# Antibody recognition of a DUF4242 domain-containing protein

The surface this antibody Fv covers is made of helices and neighbouring loops on a DUF4242 domain-containing protein from Thermomonosporaceae. It mixes aliphatic side chains with histidines, prolines, a tyrosine and charged groups of both signs.

Target sequence: MLPPTTVYLAICLPPGTMPGGLAEIQLAIADAARKVTEAGHPVRYLNGMYMPAQTRLLCVFAAESEEAAHATVDLVRLPYVQMRAITDQWDQGPAPAD

Starting Fv: VH: EVQLVESGGGLVQPGGSLRLSCAASGFSIELYTIHWVRQAPGKGLEWIGEIYLLEDEINVHEKFKDRFTISVDKAKNSAYLQMNSLRAEDTAVYYCTRVDRRLSPFGVLYVWGQGTLVTVSS VL: DIQLTQSPSSLSASVGDRVTITCRASESLIDDGENSLQWYQQKPGKAPKLLIYAADNLQSGVPSRFSGSGSGTDFTLTISSLQPEDFATYYCQQYLRGATFGQGTKLEIK

Computed backbone of the complex, before any changes:
């Protein structure tokens, strides 16, 4: 039985010059999630969106805890301004329309 | 909340050994970089070393490498500083501290314990 | 090792004074456009407390009379109007390669 998955959004300030390093940082985030998982804290990197005008990298994780998502961004040395749980599953009923 | 508590300090004779503990609460110690820093009475801060299990990094300053080792016990949520062949110059307050990288990619030593005193004296 | 040399090693000042403490690194602390230089305050019997990170960023809860400046190899901590609670020892610290502290600057009441 798999535990419930919570989705976390990290709003990060990527260091250095982006977008030139986007593919590399995406791979680094995924690798970090694997290491945090191997340490006993399940987390998967689901997707990322780079917003060049705002110099923001939005990172989405499915994780057992906020700590697992925190440890993942900490491992890649990504400063972040916010980390928050978001609606975790499609089966919980409709999210409010935007 | 997030806390570090050092223990295991005390009086020890030159040549002796002592193991210091750094108990973490409010976070999982295996997920973060932990440093050991010491301060001799009336002196400045001196870095001893670091451990970061996620990167398989255990770094001890060359000055201490042959006498001090750093480890983590995940089950006890604690880090340890094993000190051997102690000398009078090792008399100091020993701190553990956790790196925080939230707003700086390099990290900062933000969470500190209150320290434990080691006295090496005949 | 990266050496950090603070100046002065000790300083006597009065409440209300402007105080400046410098830190010089043996090599540049810039990586990826950011300086790996922190400032800490330590009072007797207490653990160090973070004041400034990444050269010039004021940590949350630290009074605005504290400020940091500089880049590369030369950095400065400034207290614009010294208060009684500011008498302490101040350390710069780098985390670019390992961790190194400056030797400290003891700020005493005159």
């Amino acid at each position: 039985m798999l535990p419930p998955t919570t989705v976390y959004l990290a709003i990060c300030l990527p260091p250095g010059t982006m977008p030139g390093g986007l593919a590399e940082i995406q791979l680094a985030i995924a690798d970090a999630a694997r290491k945090v998982t191997e340490a006993g804290h399940p987390v998967r990197y689901l997707n990322g969106m780079y917003m060049p005008a705002q110099t923001r990298l939005l990172c989405v994780f499915a994780a057992e805890s906020e700590e697992a998502a925190h440890a993942t961004v900490d491992l890649v040395r990504l400063p972040y301004v916010q980390m928050r749980a978001i609606t975790d599953q499609w089966d919980q009923g409709p999210a409010p329309a935007d | 909340e997030v806390q570090l508590v050092e223990s295991g300090g005390g009086l020890v004779q030159p040549g002796g050994s002592l193991r210091l503990s750094c108990a973490a609460s409010g976070f999982s110690i295996e997920l973060y970089t932990i440093h050991w820093v010491r301060q001799a009475p009336g002196k400045g801060l001196e870095w001893i070393g670091e451990i970061y299990l996620l990167e398989d990094e255990i770094n001890v300053h060359e000055k201490f490498k042959d006498r001090f080792t750093i480890s983590v016990d995940k089950a006890k949520n604690s880090a340890y500083l094993q000190m051997n062949s102690l000398r009078a110059e090792d008399t100091a307050v020993y701190y553990c501290t956790r790196v925080d990288r939230r707003l700086s990619p390099f990290g900062v030593l933000y969470v500190w314990g209150q320290g434990t005193l080691v006295t090496v004296s005949s | 090792d990266i050496q950090l040399t603070q100046s002065p090693s000790s300083l006597s000042a009065s409440v209300g004074d402007r105080v400046t403490i410098t830190c010089r690194a043996s090599e540049s602390l810039i990586d990826d456009g950011e300086n790996s230089l922190q400032w800490y305050q330590q009072k007797p019997g207490k653990a160090p407390k973070l004041l400034i990170y990444a050269a010039d960023n004021l940590q949350s809860g630290v009074p605005s009379r504290f400020s940091g400046s500089g880049s590369g190899t030369d950095f400065t901590l400034t207290i614009s109007s010294l208060q009684p609670e500011d008498f302490a020892t101040y350390y710069c610290q780098q985390y670019l390669r390992g961790a190194t502290f400056g030797q400290g600057t003891k700020l005493e009441i005159k």

All structures and binding outcomes here come from computation, not experiment. Numbering is sequential along each chain, and residues called heavy or light belong to the binder.

At the start, CDR-H1 lies against target His41, Glu67 and Ala71, and CDR-H2 covers target Leu75. CDR-H3 meets the target from Asp74 to Val81, while CDR-L1 reaches target Gly16. Each mutant is built on and compared with the running best, initially the starting Fv, and its substitutions carry forward only where stated.

## Heavy p.Phe27Leu/p.Leu54Ser

Heavy Phe27 grazes target Glu67, and heavy Leu54 rests on target Leu75. The mutant ranks far worse and has no reliable pose. Serine may leave a hydrophobic patch uncovered, though either substitution could be responsible.

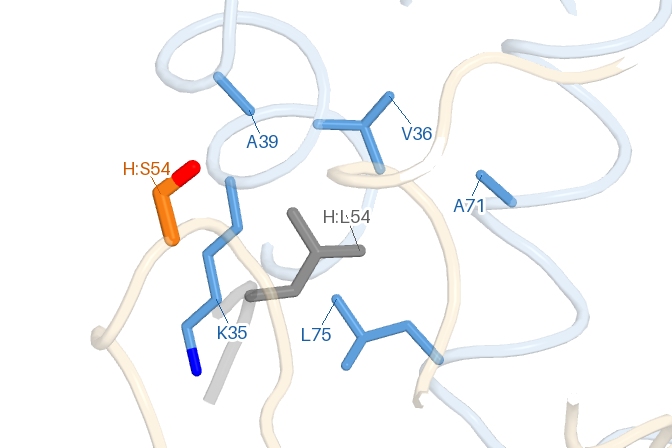
Heavy p.Leu54Ser overlaid on the earlier pose, with the old side chain gray, the new orange, and target residues including Val36 and Leu75 blue. These views use one predicted model apiece and draw its polar contacts as dashes; the text counts only contacts that most of the models share.

## Heavy p.Glu55Val/p.Arg101Phe

Heavy Glu55 touches target Leu75, while heavy Arg101 lies against target Asp74 and the like-charged Arg77. The ranking is essentially unchanged. Both replacements preserve the packing. Heavy Tyr32 gains a hydrogen bond to target Glu67 and light Asp32 loses one to target Gly16, so small effects may cancel.

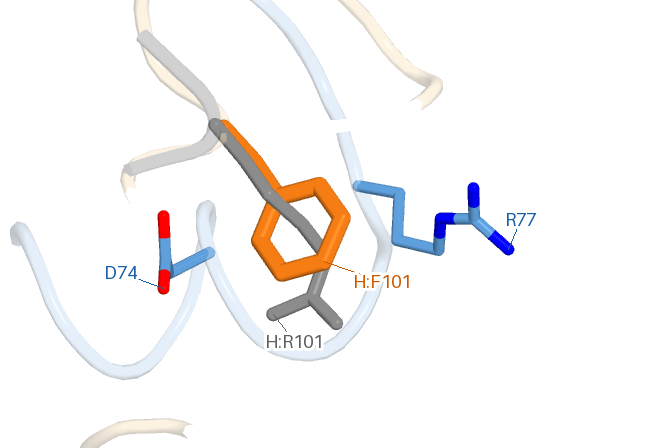
Heavy p.Arg101Phe beside target Asp74 and Arg77.

## Heavy p.Ser28Ala/p.Leu103Arg

Heavy Ser28 hydrogen-bonds to target Glu67 through both backbone and side chain, and heavy Leu103 brushes target Pro79 and Tyr80. The pair is predicted to strengthen binding, and the mutant becomes the running best.

Alanine keeps the backbone bond, while the new arginine finds no stable partner. Heavy Tyr32 now bonds to target Glu67, and heavy Arg102 settles against target His70. The benefit may come through these neighbours, but cannot be assigned to either substitution.

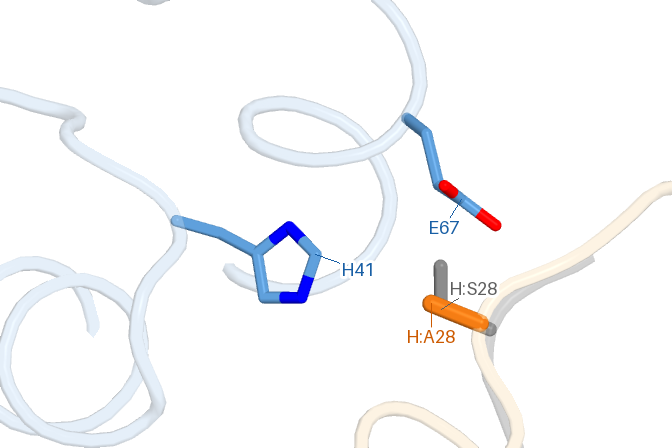
Heavy p.Ser28Ala beside target His41 and Glu67.

## Heavy p.Phe27Val/p.Leu31Asp

Heavy Phe27 skims target Glu67, and heavy Leu31 nestles among target His41, Glu67 and Ala71. This mutant is far inferior by the score, and its placement is uncertain. A carboxylate replacing leucine would plausibly be costly to bury and would repel target Glu67.

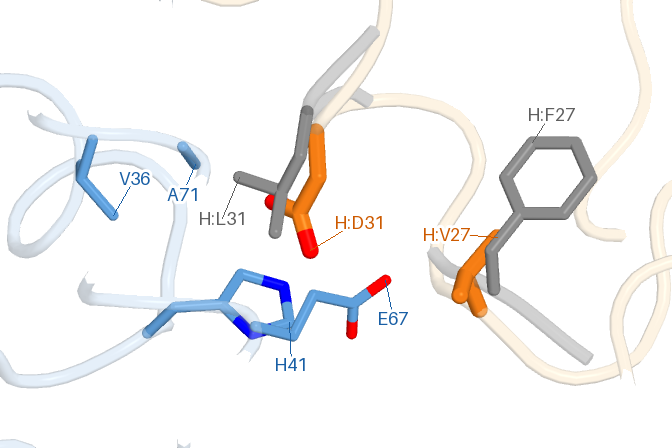
Heavy p.Phe27Val/p.Leu31Asp overlaid on the earlier pose, near target His41, Glu67 and Ala71.

## Heavy p.Glu30Arg/p.Tyr32Gln

Heavy Glu30 hydrogen-bonds to target His41, as heavy Tyr32 does to target Glu67. The substitutions are predicted to weaken binding greatly. Arginine lies against target Ala39, and glutamine scarcely reaches target Asp74. Losing both CDR-H1 bonds is the likely cost.

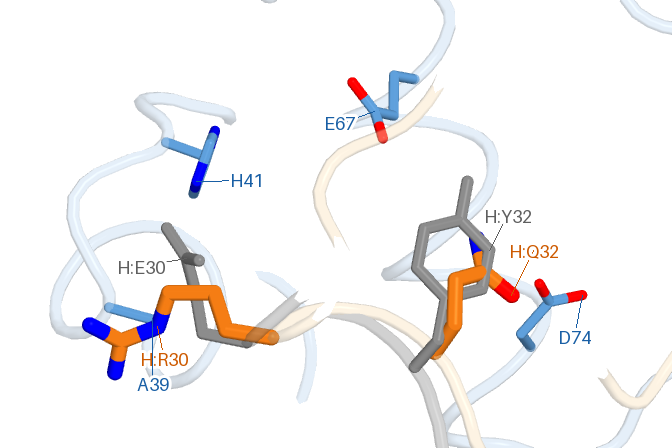
Heavy p.Glu30Arg/p.Tyr32Gln with target Ala39, His41, Glu67 and Asp74.

## Heavy p.Leu54Trp/p.Glu55Met

In CDR-H2, heavy Leu54 spans target Val36 and Leu75, and heavy Glu55 also touches the latter. The mutant ranks far worse, with no dependable pose. Tryptophan is hydrophobic, but its indole may be too large for the space leucine fills.

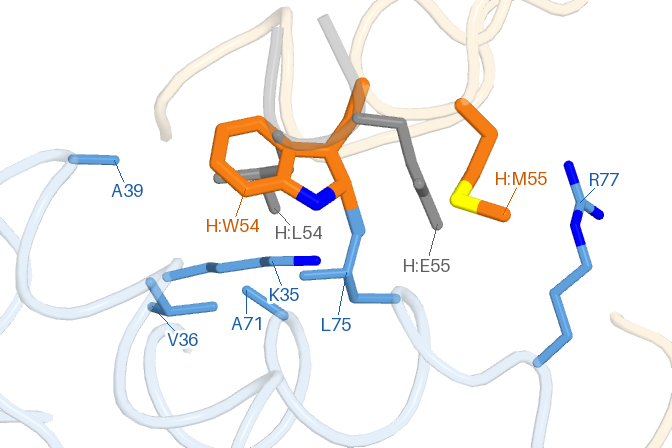
Heavy p.Leu54Trp/p.Glu55Met with target Val36, Leu75 and Arg77.

## Heavy p.Phe27Trp/p.Glu30Leu

Heavy Phe27 lightly touches target Glu67, while heavy Glu30 both contacts and hydrogen-bonds to target His41. Predicted binding weakens sharply. Tryptophan stays peripheral, leucine only grazes target Ala39, and heavy Arg102 loses its packing with target His70 and its bond to target Tyr80. Leucine's inability to bond to target His41 probably contributes.

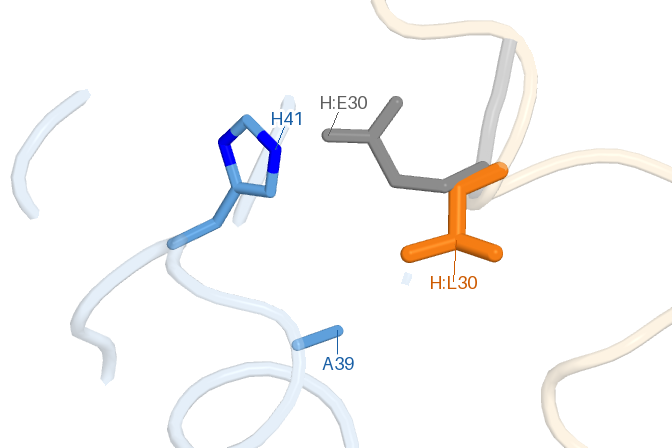
Heavy p.Glu30Leu near target Ala39 and His41.

## Heavy p.Leu31Phe/p.Leu54Ile

Heavy Leu31 fits against target His41, Glu67 and Ala71, and heavy Leu54 against target Val36 and Leu75. By the score, the mutant is far inferior. Both new side chains keep those partners, but heavy Tyr32 loses its bond to target Glu67 and heavy Arg102 leaves target His70. Shape seems to matter as well as hydrophobicity, since a ring or a shifted branch could displace nearby loops.

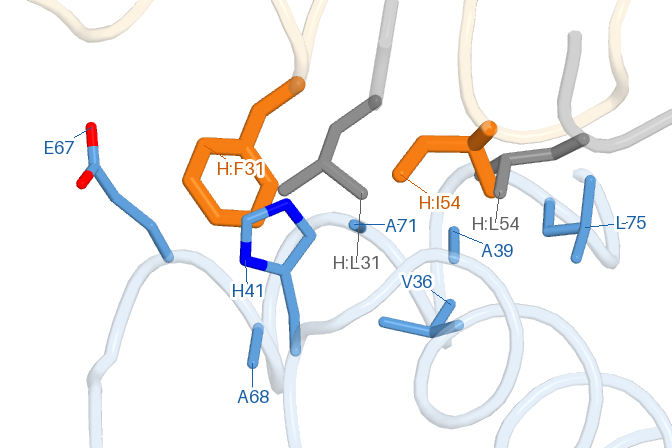
Heavy p.Leu31Phe/p.Leu54Ile with target Val36, His41, Glu67, Ala71 and Leu75.

## Heavy p.Ala28His/p.Tyr52Leu

Heavy Ala28 bonds through its backbone to target Glu67, and heavy Tyr52 covers target Leu75. The mutant ranks worse. Histidine adds packing against target His41 and Glu67 and a bond to the latter, while heavy Glu55 gains a salt bridge to target Lys35. However, leucine hardly reaches target Leu75, and heavy Arg102 loses target His70. The lost packing may outweigh the gains.

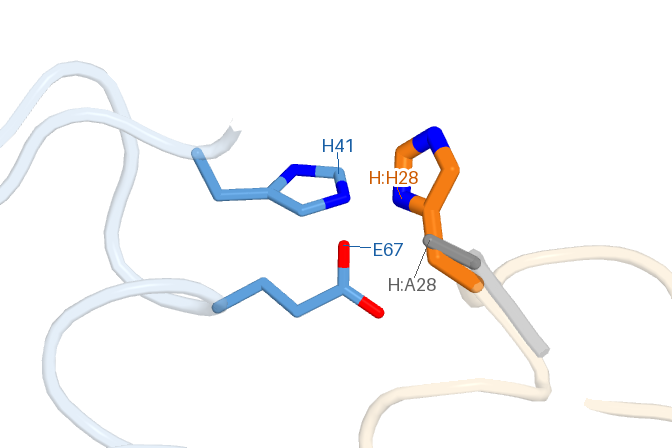
Heavy p.Ala28His beside target His41 and Glu67.

## Heavy p.Leu31Arg/p.Arg102Lys

Heavy Leu31 sits among target His41, Glu67 and Ala71, while heavy Arg102 contacts target His70 and Tyr80. Binding is predicted to weaken greatly, and no trustworthy pose emerges. Even with target Glu67 nearby, a long, charged arginine probably fits the leucine's site poorly, although its effect is not isolated.

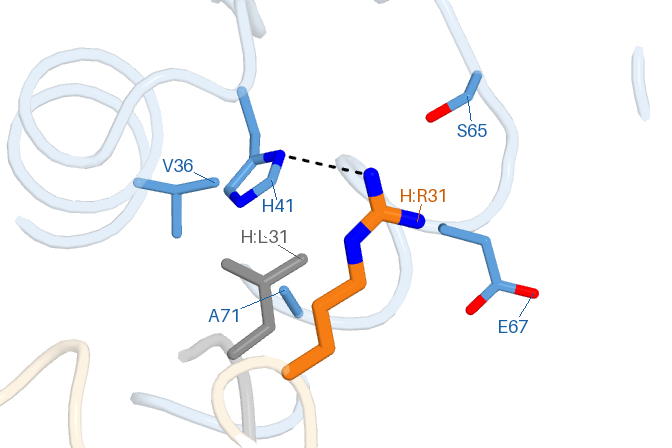
Heavy p.Leu31Arg with target His41, Glu67 and Ala71.

## Heavy p.Glu57Ser / light p.Tyr95Asn

Neither heavy Glu57 in CDR-H2 nor light Tyr95 in CDR-L3 touches the target consistently. The mutant is superior by the score and becomes the running best. The replacements also lack stable target contacts, so the interface does not explain the gain.

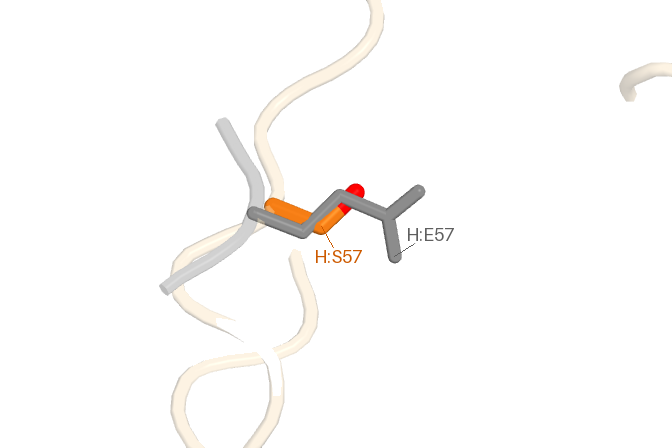
Heavy p.Glu57Ser, with no target residue near enough to draw.

## Heavy p.Arg101Phe/p.Arg103Leu

Heavy Arg101 rests on target Asp74 and Arg77, whereas heavy Arg103 has no regular partner. This pair ranks worse. Phenylalanine keeps the packing, leucine brushes target Pro79, and heavy Asp100 now lies near target Asp74. Removing both positive charges may expose repulsion between these acids, which would fit the earlier tolerance of the same phenylalanine in a different background.

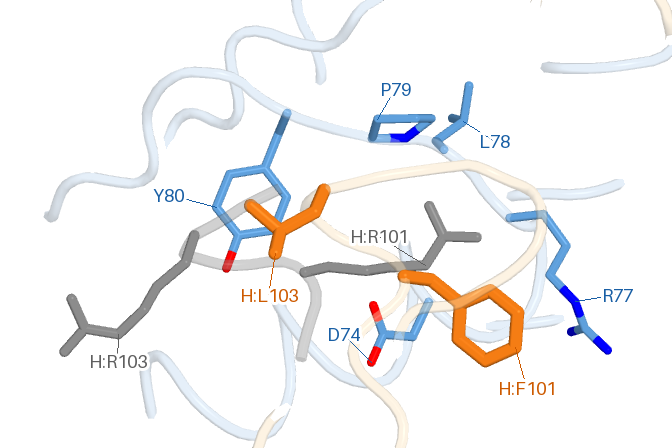
Heavy p.Arg101Phe/p.Arg103Leu with target Asp74, Arg77 and Pro79.

## Heavy p.Arg102His/p.Arg103Leu

Heavy Arg102 now hydrogen-bonds to target His70 and lies against both it and target Tyr80, while heavy Arg103 remains unengaged. Predicted binding is about the same. Histidine retains only the tyrosine contact, leucine makes no lasting contact, and light Asp32 loses its packing against target Gly16. Neither arginine appears essential here.

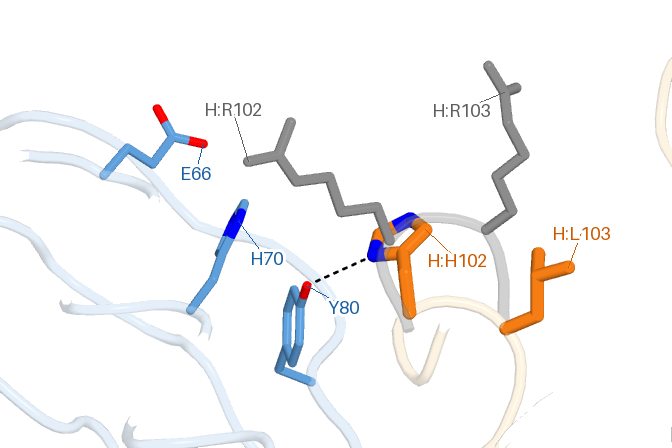
Heavy p.Arg102His/p.Arg103Leu near target His70 and Tyr80.

## Heavy p.Glu55Asp/p.Arg102Leu

Heavy Glu55 touches target Leu75 and forms a salt bridge with target Arg77, while heavy Arg102 engages target His70 and Tyr80. The mutant ranks about level with the running best. The shorter aspartate loses the bridge and only skims target Leu75, and leucine still meets target Tyr80. The lost polar contacts may be worth little, perhaps because water competes for them.

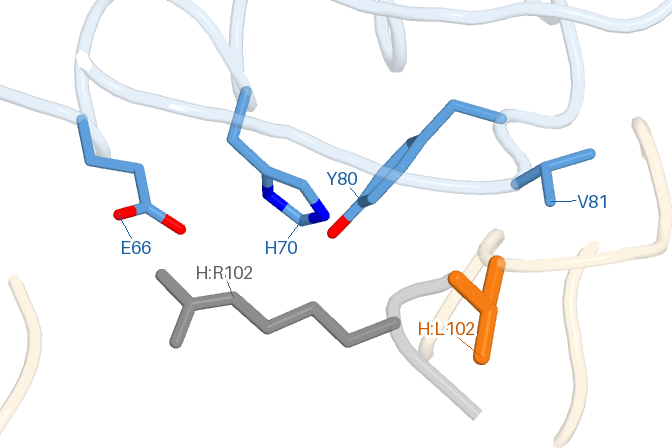
Heavy p.Arg102Leu near target His70, Tyr80 and Val81.

## Heavy p.Arg101Asp / light p.Asp32Asn

Heavy Arg101 contacts target Asp74 and Arg77, and light Asp32 hydrogen-bonds to the backbone of target Gly16 and Thr17. The pair is predicted to weaken binding. The new aspartate loses the packing and sits near the like-charged target Asp74, while asparagine disengages. Either change could outweigh a new contact between heavy Phe106 and target Arg77.

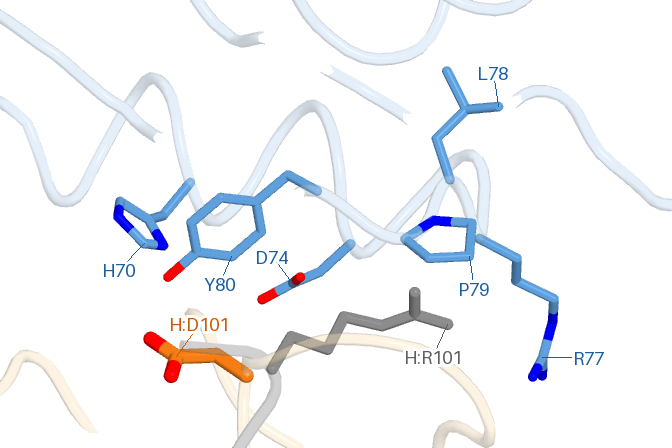
Heavy p.Arg101Asp with target Asp74 and Arg77.

## Heavy p.Glu30Lys/p.Phe106Tyr

Heavy Glu30 bonds to target His41, and heavy Phe106 has no persistent target contact. The mutant ranks far worse. Lysine still touches target His41 but bonds instead to the backbone of target Ala39, and tyrosine stays unengaged. Heavy framework Lys74 loses its own bond to that backbone, heavy Leu54 leaves target Val36, and light Asp32 loses its bond to target Gly16. The charge reversal may unsettle the wider interface.

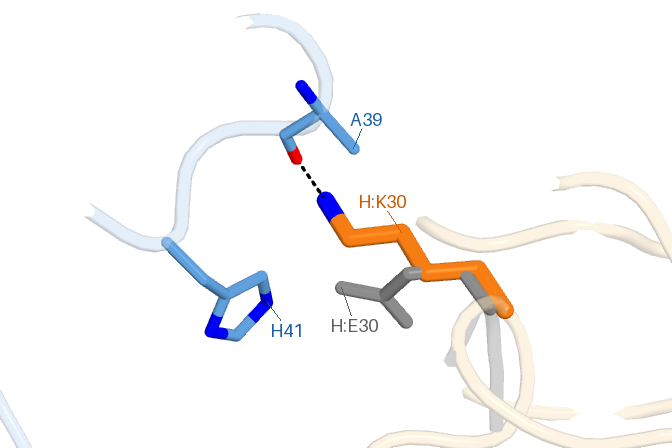
Heavy p.Glu30Lys beside target Ala39 and His41.

## Heavy p.Leu54Tyr / light p.Asp32Pro

Heavy Leu54 covers target Val36 and Leu75, while light Asp32 holds target Gly16 and Thr17. The result is far inferior by the score and cannot be placed reliably. Tyrosine may crowd the hydrophobic patch, and proline lacks the carboxylate that bonds to the target loop.

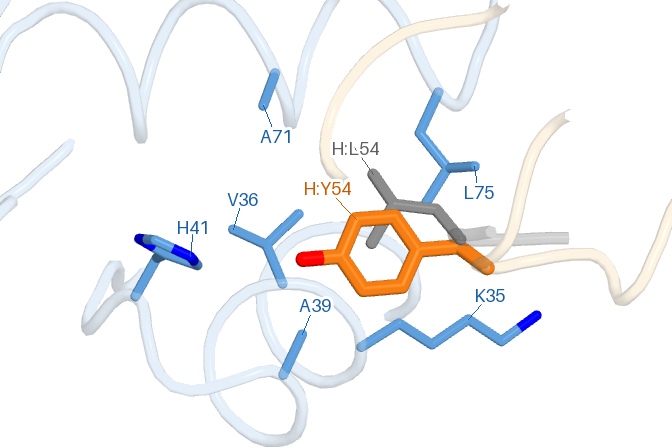
Heavy p.Leu54Tyr with target Val36, Ala71 and Leu75.

## Heavy p.Arg101Ile / light p.Asp32Asn

Heavy Arg101 lies along target Asp74 and Arg77, and light Asp32 bonds to target Gly16 and Thr17. The mutant ranks worse. Isoleucine preserves the packing, but asparagine merely grazes target Pro15. Both mutants carrying this asparagine lose the loop bonds and fall in rank, suggesting that the backbone prefers a charged acceptor.

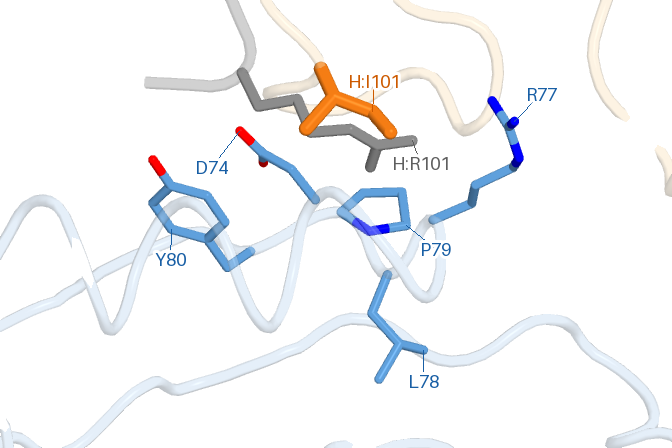
Heavy p.Arg101Ile with target Asp74, Arg77 and Pro79.

## The resulting design

The overall best carries heavy p.Ser28Ala/p.Glu57Ser/p.Leu103Arg and light p.Tyr95Asn. It ranks far better than the start, and its interface is predicted with confidence.

Final Fv: VH: EVQLVESGGGLVQPGGSLRLSCAASGFAIELYTIHWVRQAPGKGLEWIGEIYLLEDSINVHEKFKDRFTISVDKAKNSAYLQMNSLRAEDTAVYYCTRVDRRRSPFGVLYVWGQGTLVTVSS VL: DIQLTQSPSSLSASVGDRVTITCRASESLIDDGENSLQWYQQKPGKAPKLLIYAADNLQSGVPSRFSGSGSGTDFTLTISSLQPEDFATYYCQQNLRGATFGQGTKLEIK

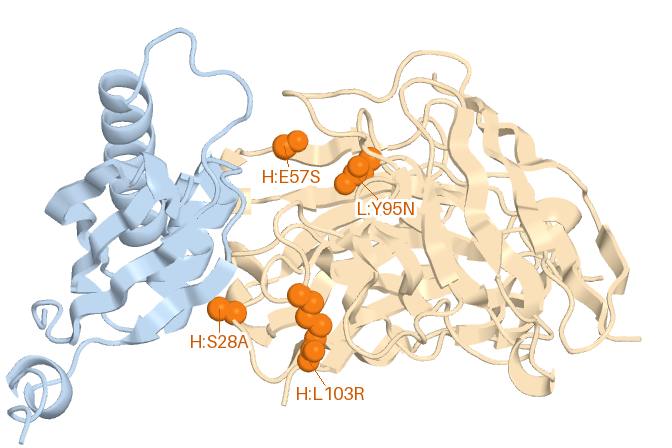
The final complex, with the target pale blue, the binder pale orange and side chains that differ from the start as orange spheres.

## What this target wants from a binder

Because substitutions come in pairs, preferences at single positions are inferences. The predictions favor leucine at heavy 31, against target His41, Glu67 and Ala71, and at heavy 54, against target Val36 and Leu75. Heavy Tyr52 adds aromatic cover over target Leu75.

Around this core, they favor hydrogen bonds from heavy Glu30 to target His41, from heavy Tyr32 and the backbone of heavy 28 to target Glu67, and from light Asp32 to the backbone of target Gly16 and Thr17. Heavy 55 is more permissive, accepting valine or aspartate, and heavy 102 accepts histidine or leucine against target Tyr80. Arginine remains the best-supported choice at heavy 101, despite nearby target Arg77.

The predictions argue against charge or aromatic bulk at heavy 31, a change of size or branching at heavy 54, basic or nonpolar residues at heavy 30, an acid at heavy 101 and loss of the acid at light 32. Heavy Phe27 is also safest kept, although its replacements always accompany other suspect changes. The favored designs preserve the central packing and vary side chains at its margins.